# Reshaping a nanobody against a VapC toxin

The target is a type II toxin-antitoxin system VapC family toxin from the Asgard group.

Target sequence: MKLLLDTCVFNEKTLLSHLKELDSTKIQLYINSIIFLELGYIYFVRQKWNIFTTMLKELRIKNEDITKSIAERAVRASIAFKDSEEGASYYFRDCLIGATAELQKMILITRNVEDFTWLPKDSCLTPDQILKNLK

Starting nanobody, numbered sequentially: QVQLVESGGGLVQPGGSLRLSCAASGSISSLFEMGWYRQAPGEQRESVASMFTLGLLAYADSVKGRFTISRDNAKNTVALQMNSLKPEDTAVYYCHALRVGKTDTFDYWGQGTQVTVSS

The predicted pose of the binder on its target:
């Protein structure tokens, strides 16, 4: 089972502690390049880069590149947001994250499930929902 | 809304000890980081000690080995044990918490507690 962890999931102490203890042969944890950038920036500007790299190692996080195919899928997904109050570009990150999950057959874990309703059924779960499935 | 309340500041002689405490309250389920910053007159606010969601710790070089951050997870409380205090540790100490949102970060600050190290 492959899990893609949205940036907001890294607030989730209970979930992260549980994921750290899981069998890596059964559960694989991913972030993509956008999530890496968002998390990395938070740590970098606070001069805590070593904490960031340690966290990624302890969770055995794998990085998934954003390919052209993922970007193309994200463009098609962005149509859902063309008339949004925030504007479509506010959702470009969501489109890239969701497209990564869809094309790489990952379950996206996020608090913002409303922004991912365009994904296949059961492919986007909240921290609380995935915790119930792992217990 | 996160509210942070510090306690434990005061006046102490060089070589002495103090324990600061901070409790987070409000509508939060979890925090990315809790920790301590300090600011002396005329200086920039600097990070002193931080604890992140996996219990990963960061200390300023100037306090390593003398200060210890600890957490009571059941109460969202963080403490700073300050030993071997020096005059240069004199500052206002602020509790800090960080939450990561969708595209932004939210920093929360206490009102600060004065620590004075003087003969």
């Amino acid at each position: 089972m492959k899990l893609l962890l949205d940036t907001c999931v890294f607030n989730e102490k209970t979930l992260l502690s549980h994921l750290k203890e899981l069998d890596s042969t059964k559960i694989q944890l991913y972030i993509n390049s956008i999530i890496f950038l968002e998390l990395g920036y938070i740590y970098f500007v606070r001069q805590k880069w070593n904490i960031f790299t340690t966290m990624l190692k302890e969770l055995r996080i794998k990085n998934e590149d954003i390919t052209k195919s993922i970007a193309e899928r994200a463009v098609r997904a962005s149509i859902a947001f063309k008339d949004s109050e925030e504007g479509a570009s506010y959702y470009f990150r969501d489109c890239l994250i969701g497209a990564t999950a869809e094309l790489q057959k990952m379950i996206l874990i996020t608090r913002n499930v409303e922004d991912f309703t365009w994904l296949p059924k059961d492919s986007c779960l909240t921290p609380d929902q995935i915790l119930k499935n792992l217990k | 809304q996160v509210q942070l309340v510090e306690s434990g500041g005061g006046l102490v002689q060089p070589g002495g000890s103090l324990r600061l405490s901070c409790a987070a309250s409000g509508s939060i389920s979890s925090l990315f980081e809790m920790g301590w910053y300090r600011q002396a007159p005329g200086e920039q606010r600097e990070s002193v000690a931080s604890m992140f969601t996996l219990g990963l710790l960061a200390y300023a070089d100037s306090v390593k080995g003398r200060f210890t951050i600890s957490r009571d997870n059941a109460k969202n409380t963080v403490a700073l044990q300050m030993n071997s205090l020096k005059p240069e540790d004199t500052a206002v100490y602020y509790c800090h918490a960080l939450r990561v949102g969708k595209t932004d970060t939210f920093d929360y600050w206490g009102q600060g507690t004065q620590v004075t190290v003087s003969s």

All structures and outcomes here come from prediction rather than measurement.

## The CDR loops around the target's N11

The first variant, S29P/V100I, left predicted affinity about the same. Position 29 in CDR1 made no lasting contact either way. In CDR3, isoleucine kept valine's contacts with the target's T7, I42 and N11, and added packing against N11. The starting design remained the current lead.

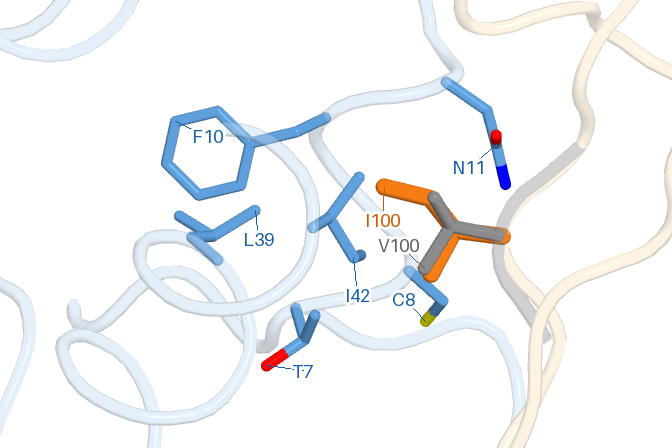
V100I near target T7, N11 and I42, with the old side chain gray, the new one orange and target residues blue. Dashes in these pictures mark polar contacts in a single prediction; a bond that most other predictions lack is treated as absent in the text.

S30N/L54N/L98V was predicted to impair binding severely. Position 30 lost its hydrogen bonds to the target backbone at N11 and K13, while V98 still met target R46. In CDR2, L54 had rested against the target's L16 and L59, whereas asparagine reached only M55. A polar amide probably suits that greasy patch poorly, though it was not tested alone.

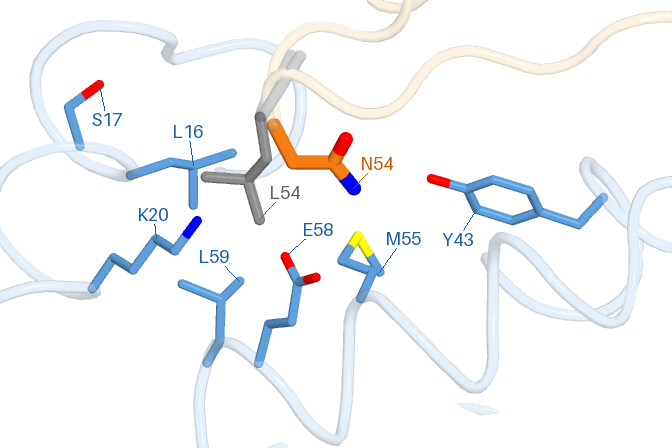
L54N among target L16, K20, M55 and L59.

With T53A/L98F/V100I, predicted affinity rose sharply. Alanine in CDR2 gave up threonine's hydrogen bond to the backbone of target F10. In CDR3, however, F98 reached the target's I42 as well as R46, and I100 extended its packing to C8, F10 and N11. The larger side chains may fill this surface better, but V100I had made little difference earlier, so the gain probably needed at least one of its companions. This variant became the current lead.

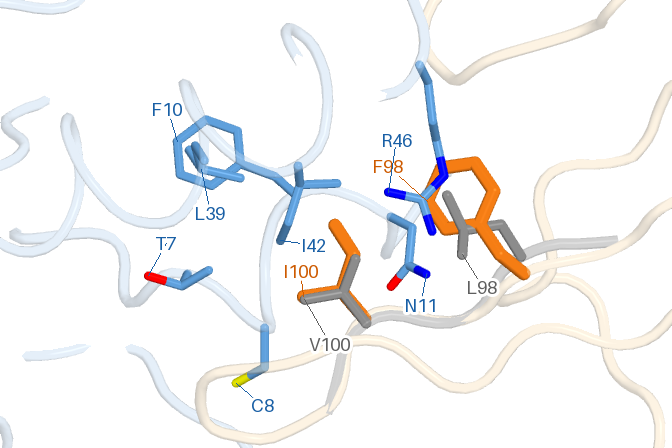
V100I and L98F beside target T7, F10, I42 and R46.

## CDR1 and the target's E12 and K13

S30N/F32A was predicted to stabilize the complex further. Both old residues had made backbone hydrogen bonds to target K13, and their replacements only grazed the target. Elsewhere, the binder's L31 shifted its backbone hydrogen bond from target N11 to K13, A53 settled against K13, and F98 gained contact with target Y43. The benefit may therefore lie in how the neighbors rearranged. Both mutations were carried into the current lead.

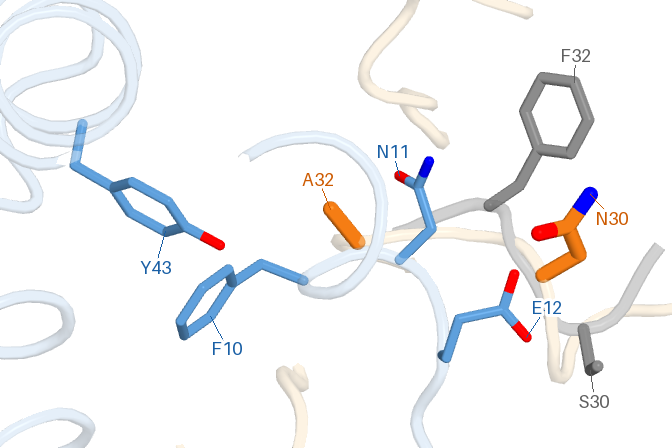
S30N and F32A near target F10, N11, E12 and Y43.

N30K/L57T/F106V made no real difference to predicted binding. K30 formed a salt bridge with target E12 but also approached the positive R111, which may have offset the attraction. The binder's position 57 still only brushed target I51, and position 106 had no consistent contact before or after.

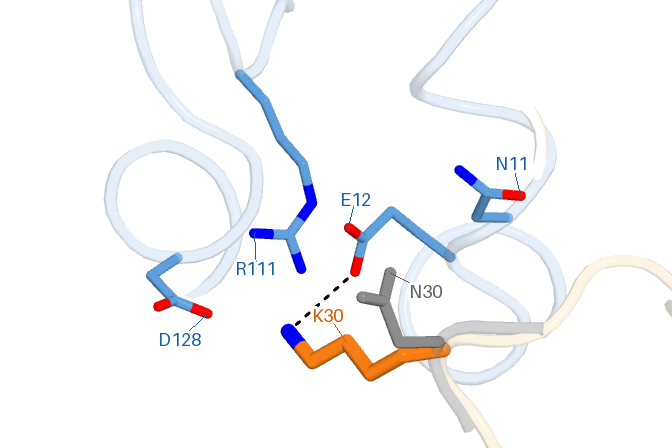
N30K with target N11, E12, R111 and D128.

Predicted affinity also held steady for N30K/A58S. Lysine again paired with target E12, while serine in CDR2 gained a hydrogen bond to target K48 and lost alanine's packing on I51. Polar contacts must compete with water, which may explain why these added so little. The current lead was unchanged.

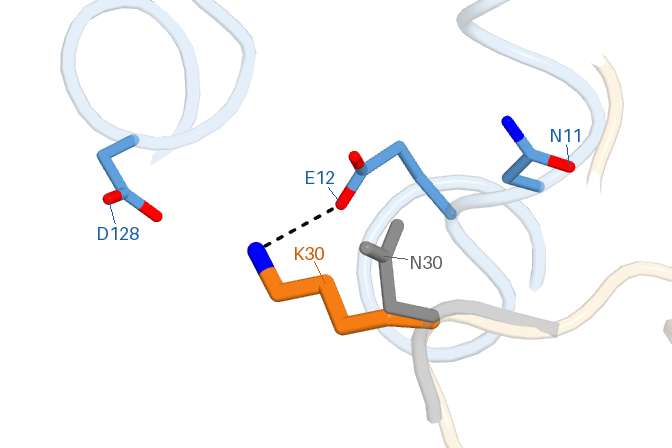
N30K near target N11, E12 and D128.

## CDR2 and CDR3 along the target's helices

L54M/L56W/R99H was predicted to destabilize the complex greatly. The two CDR2 leucines had both touched target M55, and neither replacement did. Tryptophan also left target I51, lying against T54 and E58 instead, which suggests it was too bulky for leucine's place. In CDR3, H99 gained packing against target N11, evidently without making up the loss.

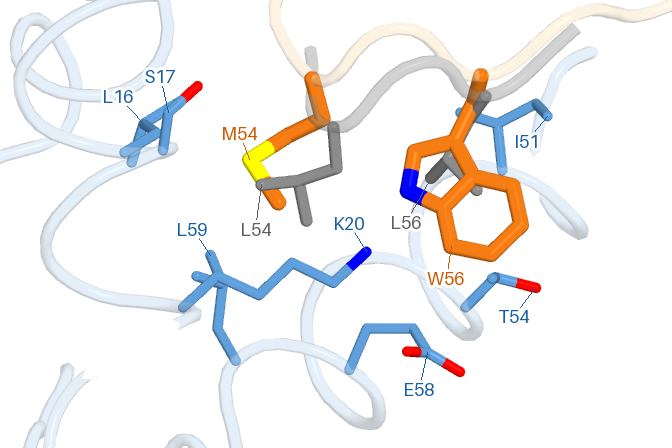
L54M and L56W facing target L16, I51, T54, E58 and L59.

N30K/R99K left predicted binding essentially where it was. This time K30 sat near the like-charged target R111 without bridging to E12. Lysine at 99 preserved arginine's charge and its glancing contact with target N11.

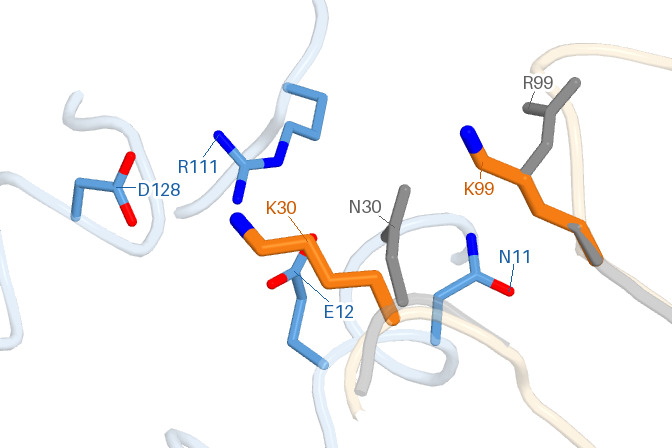
N30K and R99K around target N11, E12 and R111.

For A58D/F98L/T105V, predicted affinity hardly moved. D58 formed a salt bridge with target K48. Meanwhile L98 lost the ring's contacts with target I42 and Y43, and V105, lacking a hydroxyl, lost the hydrogen bond to R46. Gains and losses may have cancelled, or each may have been small.

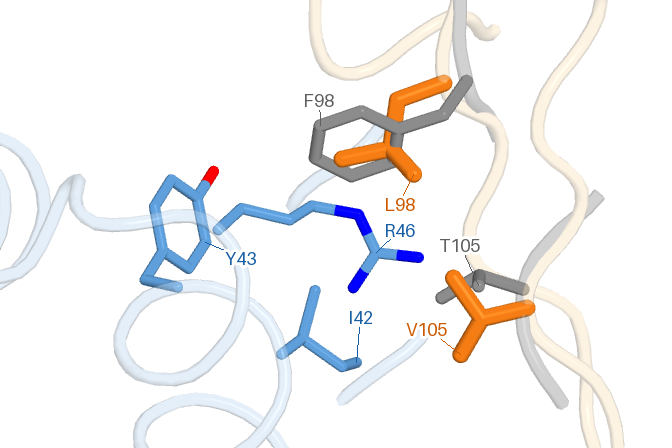
F98L and T105V beside target I42, Y43 and R46.

A58S/R99K was predicted to neither improve nor impair binding. Serine added a hydrogen bond to target K48 and stayed against I51, while K99 only skimmed N11. The binder's T105 lost its contacts with target I42 and R46, again suggesting that these are not essential.

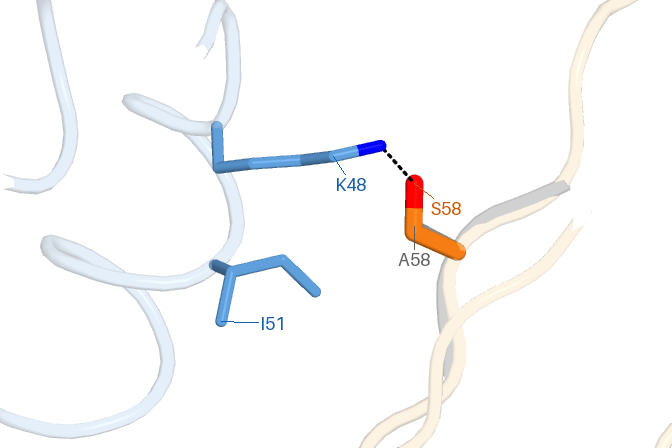
A58S next to target K48 and I51.

With F98Q/R99T, predicted affinity fell steeply. The phenylalanine ring had spanned the target's I42, Y43 and R46, whereas glutamine offered just a hydrogen bond to R46. The binder's S47 and T105 also lost hydrogen bonds. Since position 99 scarcely met the target either way, lost hydrophobic packing at 98 is the likelier cause, although threonine could have altered the loop.

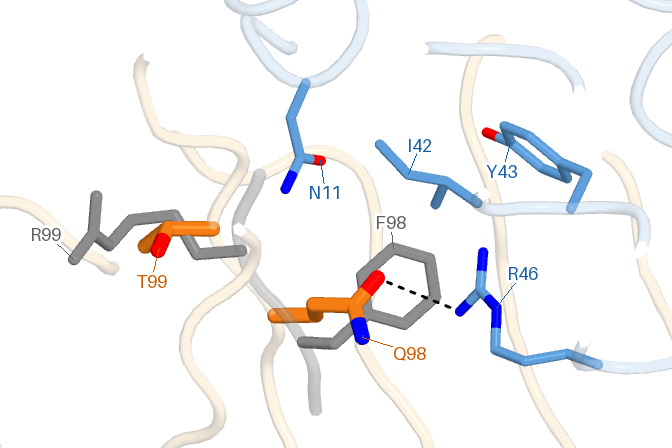
F98Q and R99T near target N11, I42, Y43 and R46.

L54I/F98L/I100V was predicted to impair binding substantially. I54 kept leucine's packing partners, L98 lost target Y43, and V100 traded packing on target N11 for L39. The binder's L56 also slipped off target M55, and L31 lost its bond to K13. These modest shifts do not clearly explain so large a drop, but they suggest that shape matters even among similar hydrophobic residues.

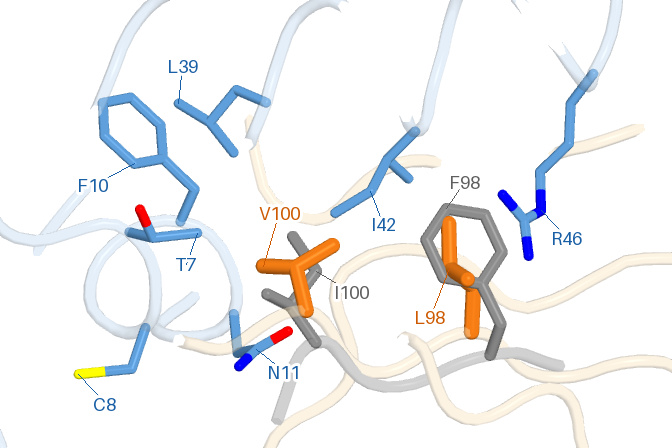
I100V and F98L among target T7, F10, L39, I42 and R46.

F52R/L54E/R99F brought another large fall in predicted affinity. F52 had lain against the target's Y43, K48 and I51, but arginine touched only M55. E54 gave up all of leucine's packing for a backbone hydrogen bond to target S17. Although F99 gained contact with target N11, the nanobody shifted position and its L56 left target I51 and T54. Placing charges on this largely nonpolar face was probably costly.

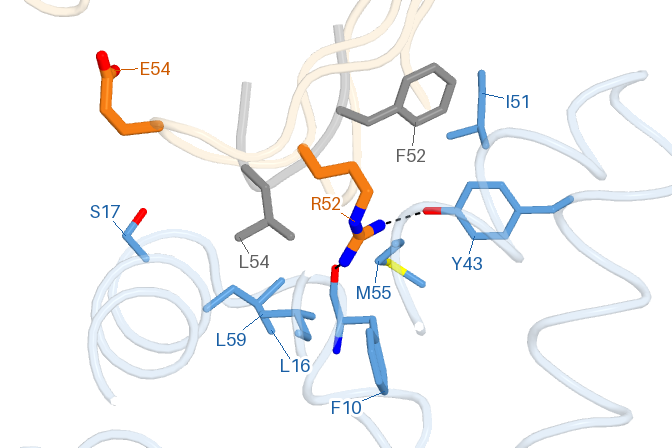
F52R and L54E facing target L16, S17, Y43, I51 and M55.

L56F/T103I/T105V was predicted to destabilize the complex strongly. Like tryptophan before it, F56 lost target I51 and reached E58, and the neighboring L54 lost target M55. In CDR3, I103 still rested on target Y90, while V105 gave up the bond to R46. T105V had been tolerated in another combination, so suspicion falls mainly on the ring at 56, without clearing T103I. The current lead stayed in place.

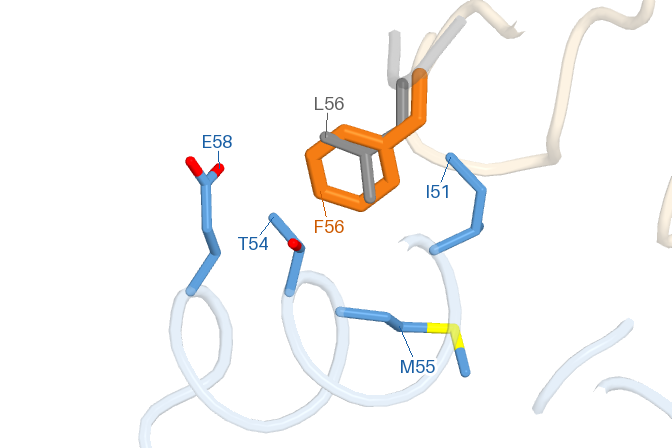
L56F beside target I51, T54, M55 and E58.

## The edges near the target's K48 and K13

A58S/F106V left predicted affinity level. Serine once more added a hydrogen bond to target K48 with no evident benefit, and neither residue at 106 engaged the target consistently.

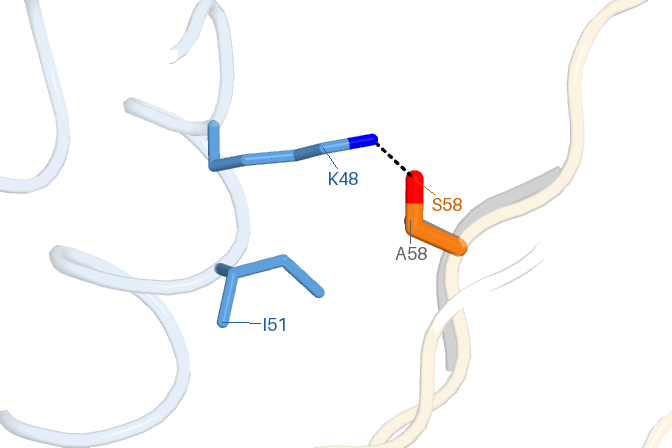
A58S with target K48 and I51.

S29L/L57T had little effect on predicted binding. L29 added packing against target K13 and kept the bond between their backbones, which needs no particular side chain. T57, like leucine, only grazed target I51.

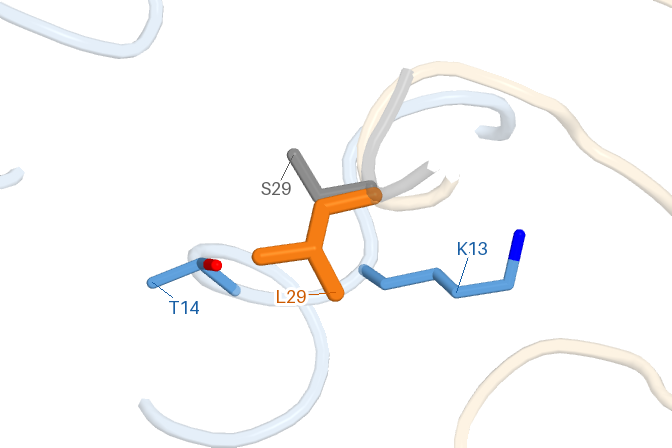
S29L near target K13 and T14.

With S29T/A58Y, the complex was predicted to be about as stable as before. T29 lost the backbone bond to target K13, and tyrosine lay against the same target residues as alanine, K48 and I51. Position 58 apparently has room to spare. Neither mutation was kept.

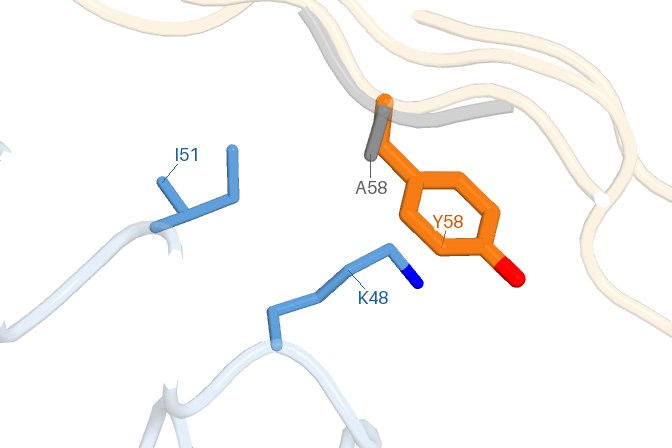
A58Y against target K48 and I51.

## The whole interface

The best design overall was S30N/F32A/T53A/L98F/V100I, with a confidently modelled interface and far better predicted binding than the start.

Final sequence: QVQLVESGGGLVQPGGSLRLSCAASGSISNLAEMGWYRQAPGEQRESVASMFALGLLAYADSVKGRFTISRDNAKNTVALQMNSLKPEDTAVYYCHAFRIGKTDTFDYWGQGTQVTVSS

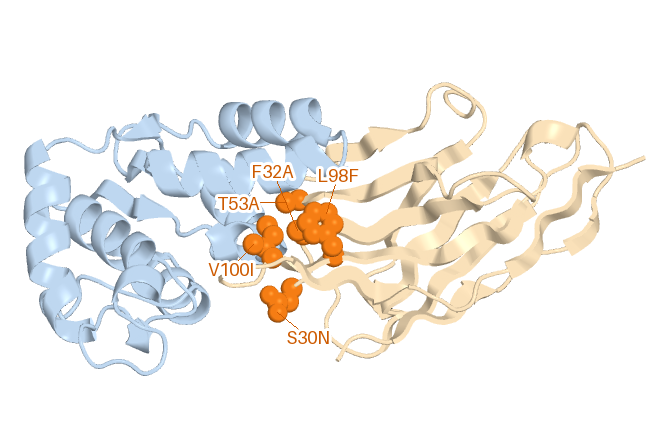
The final complex, with the target pale blue, the binder pale orange and the mutated side chains as orange spheres.

The predictions favor two well-fitted hydrophobic patches, though mutations always came in groups, so individual roles are inferred. In CDR2, the binder's F52, L54 and L56 cover the target's L16, Y43, I51, M55 and L59. In CDR3, F98 spans target I42, Y43 and R46, while I100 sits against T7, F10, N11 and I42. Leucine at 98 and valine at 100 were each comparable in one setting, but fared badly together alongside L54I. Small alanines at 32 and 53 accompanied the gains.

Around these patches, the CDR1 backbone bonds to target K13, the binder's K102 pairs with target D94 and D115, and its D107 pairs with R46, although those two charged residues were never varied. Binder positions 29, 57, 58 and 106 appear tolerant, and extra polar contacts to target E12 or K48 brought no net gain. The predictions argue against charged or polar replacements at 52, 54 and 98, and against aromatic bulk at 56.